The surface this antibody covers is a mixed one: strands bearing valines and a tryptophan, a cluster of acidic and basic side chains, and neighboring loops and helix ends. It belongs to an anti-anti-sigma factor from Pseudomonas.

The target's sequence: MSTQAHLGEKVPGVMTLSGLLDHQTTVSLRQEGQRYIQQSSTDVIVIDCAGVERSNSAGLSLLLSFQRDVLQAGKKLEVWNLPADMKQIASVSGLLDILPLSH

The starting antibody Fv: VH: QVQLVQSGAEVKKPGASVKVSCKASGYTFTKYYMHWVRQAPGQGLEWMGRILTLGGATKYAPRLQDRVTMTRDTSTSTVYMELSSLRSEDTAVYYCARDSSKRTSSDYYMDYWGQGTTVTVSS VL: DVVMTQSPLSLPVTLGQPASISCKSSQSLQIGPNSNYLNWFQQRPGQSPRRLIYKASNLDSGVPDRFSGSGSGTDFTLKISRVEAEDVGVYYCMQDLLFPYTFGQGTRLEIK

Computed backbone of the complex, before any changes:
Amino acid sequence: MSTQAHLGEKVPGVMTLSGLLDHQTTVSLRQEGQRYIQQSSTDVIVIDCAGVERSNSAGLSLLLSFQRDVLQAGKKLEVWNLPADMKQIASVSGLLDILPLSH
Amino acid sequence: QVQLVQSGAEVKKPGASVKVSCKASGYTFTKYYMHWVRQAPGQGLEWMGRILTLGGATKYAPRLQDRVTMTRDTSTSTVYMELSSLRSEDTAVYYCARDSSKRTSSDYYMDYWGQGTTVTVSS
Amino acid sequence: DVVMTQSPLSLPVTLGQPASISCKSSQSLQIGPNSNYLNWFQQRPGQSPRRLIYKASNLDSGVPDRFSGSGSGTDFTLKISRVEAEDVGVYYCMQDLLFPYTFGQGTRLEIK
């Protein structure tokens, strides 16, 4: 059941991530998230990570890919509730300043 | 100190084009969107569009998208706005304004605006 | 496009008295319970605009605390608790949630 990851929408403009983010679970989310970002009517895309239970570096790579998608669409990105394990990976990698973290 | 310095006033005839520059200093140029906003005499503000200085991605107001082009030169930290097929209603002060695309709420800085460039379109 | 409607369009105020400006949007500017993509700008006579407030209620750096913003969804308010002479100018609300970005018509604040 919870070996999967999911991408959803909370309200228009808020894309939710949930479950376990690893190399296998993030493959399908990449395409789904790119489509959401391109098709959303809002100029601000929020990625809400509150539902992420655990993540490795593949989860961080996914977020960075979504950031590129948002910027290429000419939109703005906010990231909410970044999980502690992803925040630590980003910090150690010197990538923390690249993510637009919000509350 | 953040500064946005725009090119000087222009007088143009209908049907011509104008290219206004906005030179940025005092910050990392590629971390910010640059917006263009115009104000016709005695009128309010109209958003024209924006450019992400990293990579050059643009979004234009639909009313202007067929006539406006925004570009940047990262080597000179300068953004350009070109408006073609000028009409008398394009007479306005044109402003560049900086905006952040990657800041958290705790990293919000004051927005900075250029001094404005008056463009006059007359027969 | 999202229509931003300000009222009043002209606001004469006595020095030291409060002022209040309303801004209504034709569509909701709210994402989530605490994020409203509404900004307030001040344009003093002969000057470039200056942002005062972002996300409806957050003061920009260097903006006096006599300015405050409130509201959510489609209804927003800018307040000045005690008007000073330097507050003369035109005030604009602007939404930055929905493309294209749009401004209100402006409210001209003047001292009586």
């Amino acid at each position: 059941m919870s070996t999967q990851a999911h991408l959803g929408e909370k309200v228009p403009g808020v894309m939710t991530l949930s479950g376990l983010l690893d190399h296998q679970t993030t493959v399908s989310l990449r395409q789904e998230g790119q489509r959401y970002i391109q098709q959303s009517s809002t100029d601000v895309i929020v990625i809400d990570c509150a539902g992420v239970e655990r993540s490795n570096s593949a989860g961080l790579s996914l977020l960075l890919s979504f950031q590129r998608d948002v910027l290429q669409a000419g939109k703005k990105l906010e990231v909410w509730n970044l999980p502690a394990d992803m925040k630590q990976i980003a910090s150690v990698s010197g990538l923390l300043d690249i993510l637009p973290l919000s509350h | 100190q953040v500064q946005l310095v725009q090119s000087g006033a222009e007088v143009k005839k209908p049907g011509a084009s104008v290219k206004v520059s906005c030179k940025a200093s005092g910050y990392t140029f590629t971390k910010y969107y640059m917006h263009w906003v115009r104000q016709a005499p005695g009128q309010g503000l109209e958003w024209m569009g924006r450019i992400l200085t990293l990579g050059g991605a643009t979004k234009y107001a639909p009313r202007l998208q067929d006539r406006v082009t925004m570009t940047r030169d990262t080597s000179t930290s300068t953004v350009y706005m070109e408006l073609s097929s000028l009409r008398s209603e394009d007479t306005a002060v044109y402003y560049c304004a900086r905006d952040s695309s990657k800041r958290t709420s705790s990293d919000y800085y004051m927005d900075y605006w250029g001094q404005g460039t008056t463009v006059t379109v007359s027969s | 496009d999202v229509v931003m409607t300000q009222s009043p369009l002209s606001l004469p105020v006595t020095l030291g008295q409060p002022a209040s400006i309303s801004c209504k949007s034709s569509q909701s500017l709210q994402i989530g319970p605490n994020s409203n993509y509404l900004n307030w700008f001040q344009q003093r006579p002969g000057q470039s605009p200056r942002r005062l407030i972002y996300k409806a209620s957050n003061l920009d750096s260097g903006v006096p605390d006599r300015f405050s913003g409130s509201g959510s969804g489609t209804d927003f308010t800018l307040k000045i608790s005690r008007v000073e002479a330097e507050d003369v100018g035109v005030y604009y609300c602007m939404q930055d949630l929905l493309f294209p970005y749009t401004f209100g018509q402006g409210t001209r604040l003047e001292i009586k």

Every structure and binding outcome here was computed rather than measured. Numbering is sequential along each chain. Antibody residues are always marked heavy or light, and unmarked residues are the target's.

At the start, heavy Arg50 and heavy Lys59 paired with Asp43, heavy Asp99 with Lys76, and light Lys55 with Glu78.

The first variant was heavy T104I + heavy Y108R + light I31Y + light Y37F. The old heavy residues made little contact, while light Ile31 rested on Trp80, and light Tyr37 touched Val44 and hydrogen-bonded to Glu78. Predicted binding was sharply reduced. No reliable complex emerged, so contacts could not explain the loss, and the starting design stayed.

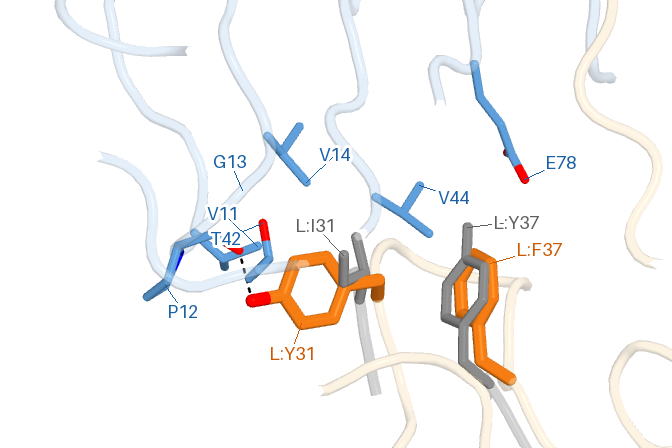
Light I31Y + light Y37F near Val14, Val44 and Glu78, with old side chains gray, new ones orange and target residues blue. Here and below, any dashes link polar atoms that lie close in one sampled model; a bond that most other predictions lack is treated as absent in the text.

Next came heavy T104K + heavy S105D + heavy Y108W + light Y101W. The old heavy residues at most grazed the target's C-terminal stretch, and light Tyr101 lay against Asp43, hydrogen-bonding to it. Predicted binding improved, and this became the current lead. Heavy Trp108 settled on Lys76, the backbone of heavy Ser100 gained a hydrogen bond to that lysine, and light Trp101 kept the Asp43 bond. Fuller engagement of Lys76 may explain the gain, though no edit was isolated.

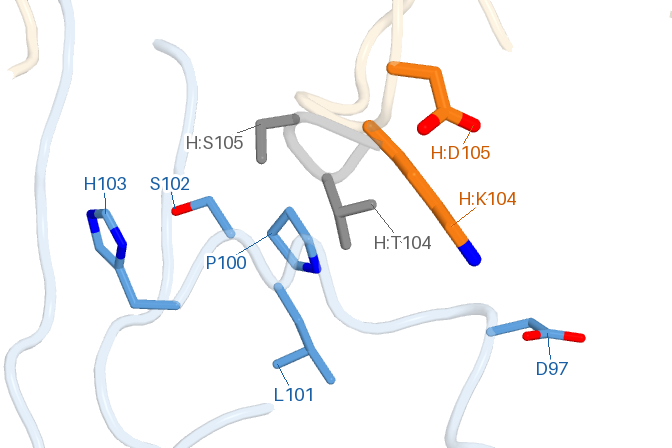
Heavy T104K + heavy S105D beside Asp97, Pro100, Leu101 and Ser102.

Heavy R103K + light I31P replaced an arginine that lay across Val44 and Lys76 and salt-bridged Glu78, along with the isoleucine on Trp80. Predicted affinity was lower. The proline still met Trp80, but heavy Lys103 turned toward Asp97, Ile98 and Leu99, and heavy Lys59 lost its bridge to Asp43. Keeping the charge apparently did not preserve the arginine's placement.

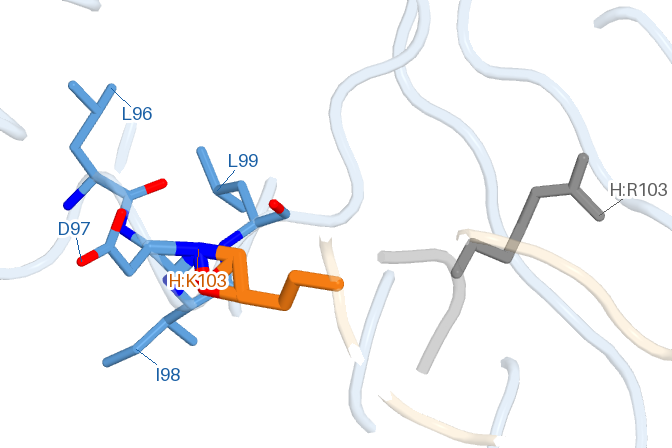
Heavy R103K near Asp97, Ile98 and Leu99, with the old binder laid onto the new pose.

In heavy A57V + light I31L, the alanine had only brushed Leu71 and Gln72, and the isoleucine sat on Trp80. The result was a large predicted gain, and both edits joined the current lead. Heavy Val57 nestled against Gln72, light Leu31 shifted to Val14, and heavy Arg103 gained a backbone hydrogen bond with Leu101. These aliphatic side chains probably fitted their patches better, though their contributions could not be separated.

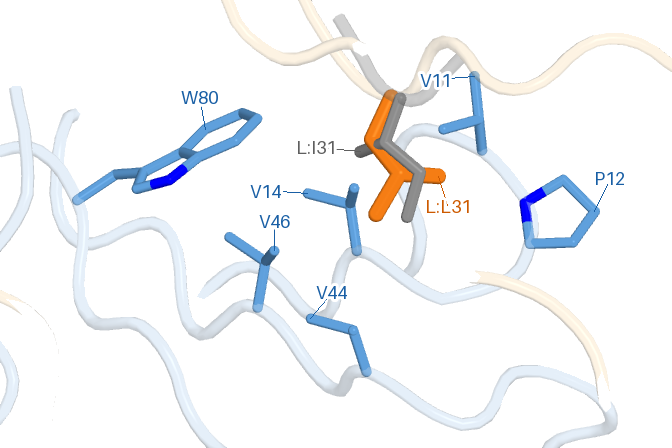
Light I31L among Val14, Val44, Val46 and Trp80.

Heavy K102Y + light L31I changed a lysine that bonded to the Asp97 backbone and leaned on Ile98, plus the leucine on Val14. The pair was computed to be unfavorable. The isoleucine touched both Val14 and Trp80, but the tyrosine moved to Leu71 and heavy Arg103 lost its Leu101 bond, suggesting a loosened heavy CDR3 loop.

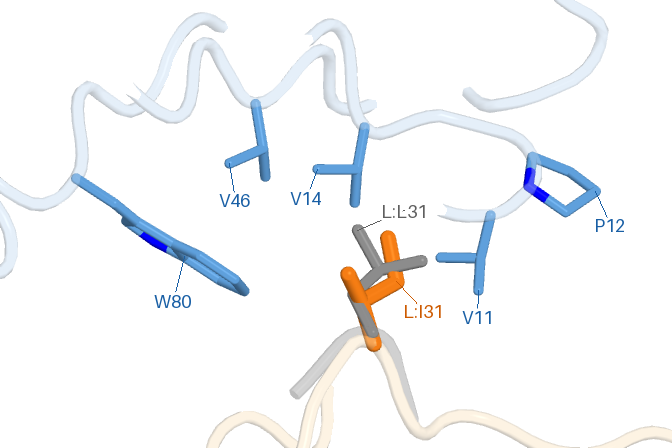
Light L31I beside Val14, Val46 and Trp80.

With heavy R50N + light G32Y, the arginine had bridged Asp43 and bonded to the Gly74 backbone, while the glycine scarcely reached Trp80. Predicted affinity was much lower. Light Tyr32 spread over Lys10, Val14 and Trp80 and hydrogen-bonded to Asp48, yet the short, neutral heavy Asn50 held nothing steadily. The added surface seemingly could not repay the lost charge pair.

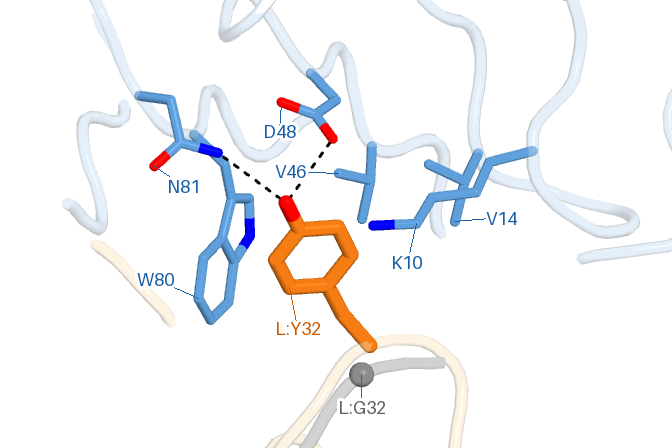
Light G32Y among Lys10, Val14, Asp48 and Trp80.

Then came heavy R50Q + heavy S101T + heavy R103K + light Y37F. Heavy Arg50 had held Asp43 and Gly74, heavy Ser101 skimmed Leu71 and Lys76, heavy Arg103 met Glu78 and Leu101, and light Tyr37 bonded to Glu78. This set was predicted to diminish binding greatly. Glutamine kept the Gly74 bond without the salt bridge, phenylalanine kept its packing without the hydroxyl's bond, and the threonine and lysine made only glancing contact. Several polar losses probably added up.

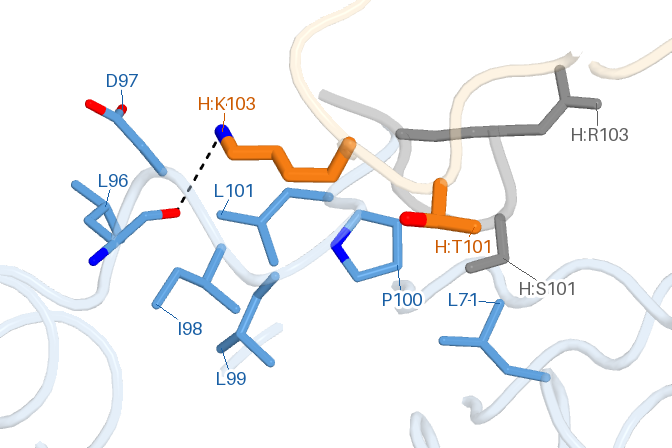
Heavy R103K + heavy S101T near Leu71, Asp97 and Leu101, with the old binder laid onto the new pose.

Heavy V57A + heavy R103Y + heavy D105S + light L31I altered the valine on Gln72, the arginine on Glu78 and Leu101, an aspartate grazing the C-terminal stretch, and the leucine on Val14. Predicted binding was reduced. Heavy Tyr103 found Leu71, heavy Ser105 bonded to Lys76, and light Ile31 met Val44, Val46 and Trp80, while heavy Ala57 let go. The new contacts were presumably worth less than those they displaced.

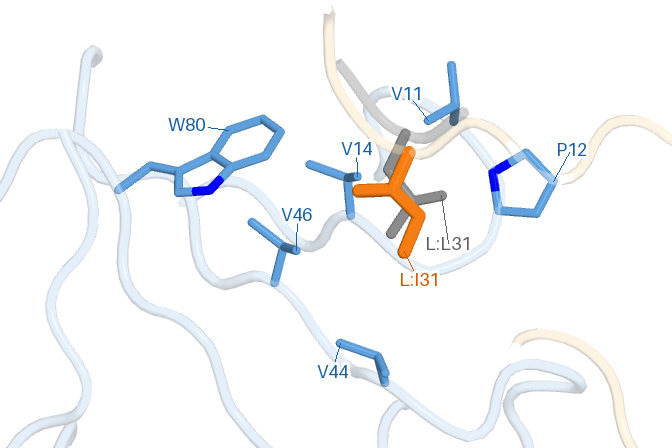
Light L31I with Val14, Val44, Val46 and Trp80.

Heavy V57A + heavy K102Y exchanged the valine on Gln72 and the lysine on Asp97 and Ile98. A predicted loss followed. Alanine made no lasting contact, and tyrosine again went to Leu71 as the Leu101 backbone bond disappeared. Heavy Tyr33 also came off Leu71 and Lys76, so the new ring may have disturbed existing packing.

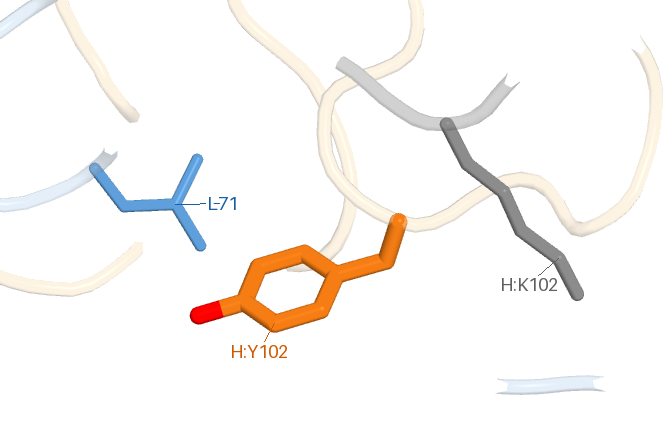
Heavy K102Y beside Leu71, with the old binder laid onto the new pose.

In heavy D99E + light L97T, the aspartate had paired with Lys76, and the leucine had covered Thr42 and Val44 while bonding backbone to backbone with Asp43. This was computed to be strongly unfavorable. The salt bridge and backbone bond survived, but threonine lacked the leucine's packing, and light Trp101 lost its Asp43 bond. Reduced nonpolar cover, a longer acid shifting its neighbors, or both could be responsible.

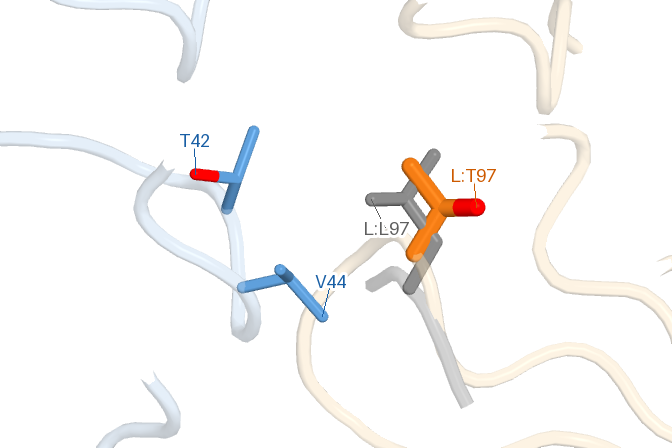
Light L97T next to Thr42 and Val44.

The next variant was heavy Y33P + heavy L52F + heavy R103K + light G32P. The tyrosine had touched Leu71, Gly74 and Lys76 and bonded to the Lys75 backbone; the leucine met Leu71, the arginine held Glu78 and Leu101, and the glycine brushed Trp80. Predicted affinity fell. Heavy Phe52 covered Leu71 and Gly74, and light Pro32 reached Val11, but heavy Pro33 disengaged and heavy Lys103 made only faint contact, which likely outweighed those additions.

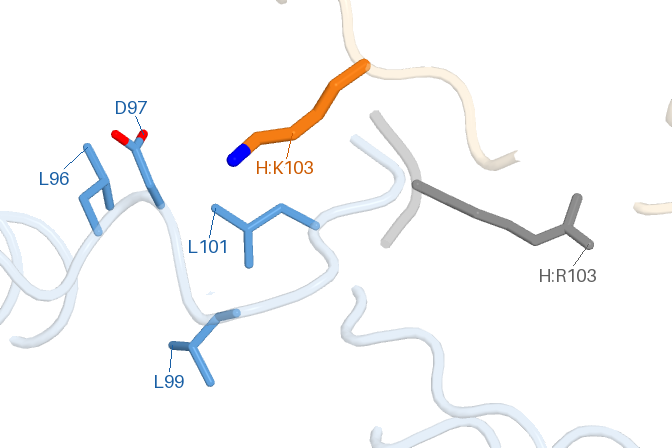
Heavy R103K near Asp97, Leu99 and Leu101, with the old binder laid onto the new pose.

Heavy S101W + heavy R103L + heavy D105N + light L31A replaced a loosely engaged serine and aspartate, the arginine on Glu78 and Leu101, and the leucine on Val14. The predicted loss was large. Heavy Trp101 lay on Gln67 and Leu71, and heavy Leu103 on Glu78 and Pro100, but light Ala31 hardly reached the target. Heavy Val57 left Gln72 and light Leu97 left Val44, suggesting a poorer fit across both chains.

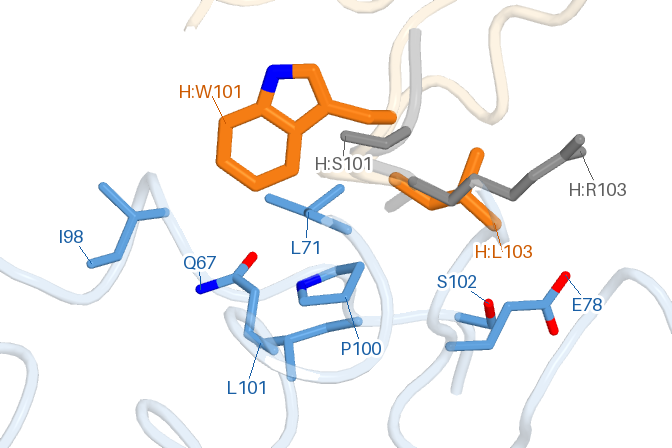
Heavy R103L + heavy S101W among Gln67, Leu71, Glu78 and Pro100.

Heavy V57F + heavy K59Y + heavy S101L + heavy R103M changed the valine on Gln72, the lysine bridging Asp43, and that same serine and arginine. Predicted binding was greatly reduced. Phenylalanine kept Gln72, tyrosine bonded to the Gln72 and Gly74 backbone, leucine met Leu71, and methionine met Pro100. Removing positive charges near Asp43 and Glu78 plausibly cost more than these contacts returned.

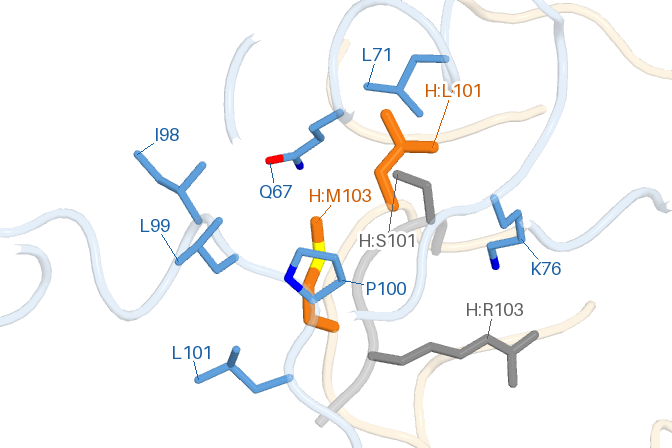
Heavy R103M + heavy S101L near Leu71, Lys76 and Pro100.

Heavy R103K + light L31F swapped the arginine on Glu78 and Leu101 and the leucine on Val14. Predicted affinity was far lower. The antibody could not be placed with confidence, so crowding by the phenylalanine ring remained only a guess.

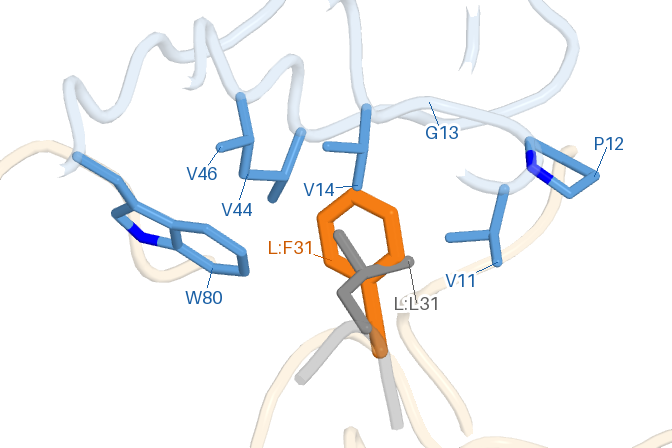
Light L31F with Val14, Val44, Val46 and Trp80.

Heavy R103S + heavy K104T + heavy W108Y + light S35E replaced that arginine, a lysine skimming Asp97 and Leu101, a tryptophan now just brushing Glu78, and a serine on Trp80. The combination was predicted to diminish binding severely. Heavy Tyr108 met Lys76, but heavy Ser103 and heavy Thr104 found no stable partner. Light Glu35 stayed on Trp80 while sitting close to Glu78, where the acids probably repelled each other.

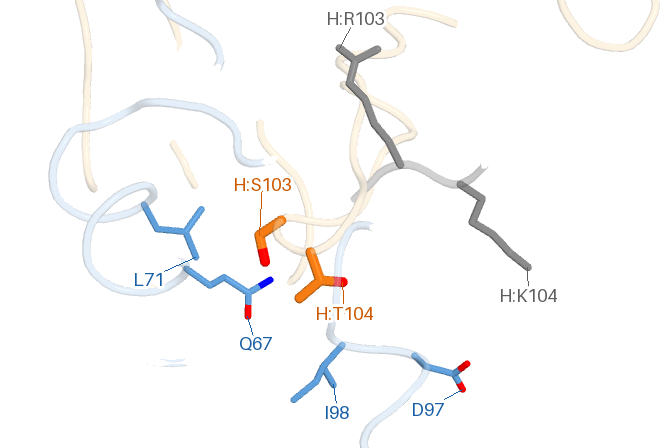
Heavy R103S + heavy K104T with Leu71, Asp97 and Ile98, the old binder laid onto the new pose.

In heavy K102M + light L97Q, the lysine had held Asp97 and Ile98, and the leucine had covered Thr42 and Val44. The outcome was a large predicted loss. Methionine, whose side chain cannot donate a hydrogen bond, merely grazed Gln67 and Ile98, and heavy Arg103 lost its Leu101 bond. Glutamine made backbone bonds with Asp43 and Val44 but gave up the packing. Either edit could have driven the decline.

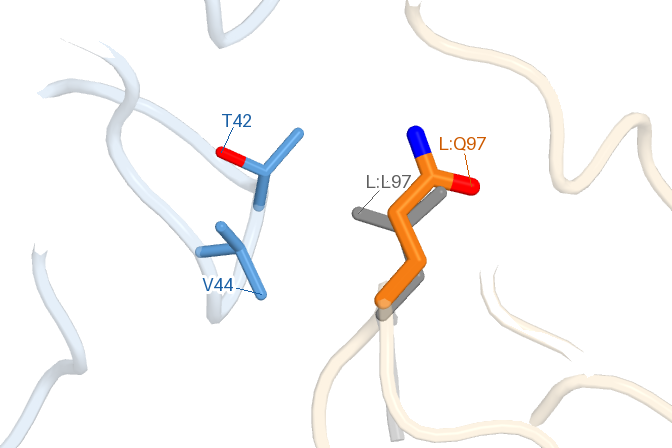
Light L97Q beside Thr42 and Val44.

The best design overall was therefore the fourth variant, carrying heavy A57V + heavy T104K + heavy S105D + heavy Y108W + light I31L + light Y101W. Its predicted binding was much improved over the start, and its interface was modelled with moderate confidence.

Its sequence: VH: QVQLVQSGAEVKKPGASVKVSCKASGYTFTKYYMHWVRQAPGQGLEWMGRILTLGGVTKYAPRLQDRVTMTRDTSTSTVYMELSSLRSEDTAVYYCARDSSKRKDSDWYMDYWGQGTTVTVSS VL: DVVMTQSPLSLPVTLGQPASISCKSSQSLQLGPNSNYLNWFQQRPGQSPRRLIYKASNLDSGVPDRFSGSGSGTDFTLKISRVEAEDVGVYYCMQDLLFPWTFGQGTRLEIK

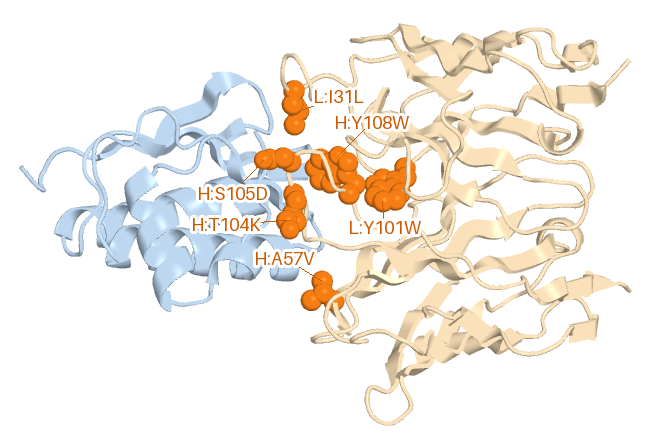
The whole final complex, target pale blue and binder pale orange, with side chains that differ from the start as orange spheres.

So what does this target want? Since edits always came in groups, the preference at each position is an inference. The predictions favor matched charges: heavy Arg50 and heavy Lys59 at Asp43, heavy Asp99 at Lys76, and light Lys55 at Glu78, supported by hydrogen bonds from light Tyr37 and light Trp101. They also favor heavy Lys102 against the Asp97 backbone and heavy Arg103 spanning Glu78 and Leu101. Every variant replacing that arginine, even with lysine, had lower predicted affinity.

Around this polar center, the predictions favor heavy Tyr33 across Leu71 and Lys76, and medium-sized aliphatic side chains elsewhere: heavy Val57 on Gln72, light Leu31 on Val14, and light Leu97 on Thr42 and Val44. They argue against neutralizing the partners of Asp43, placing an acid beside Glu78, making light position 97 polar, or trading charged anchors for extra bulky contacts.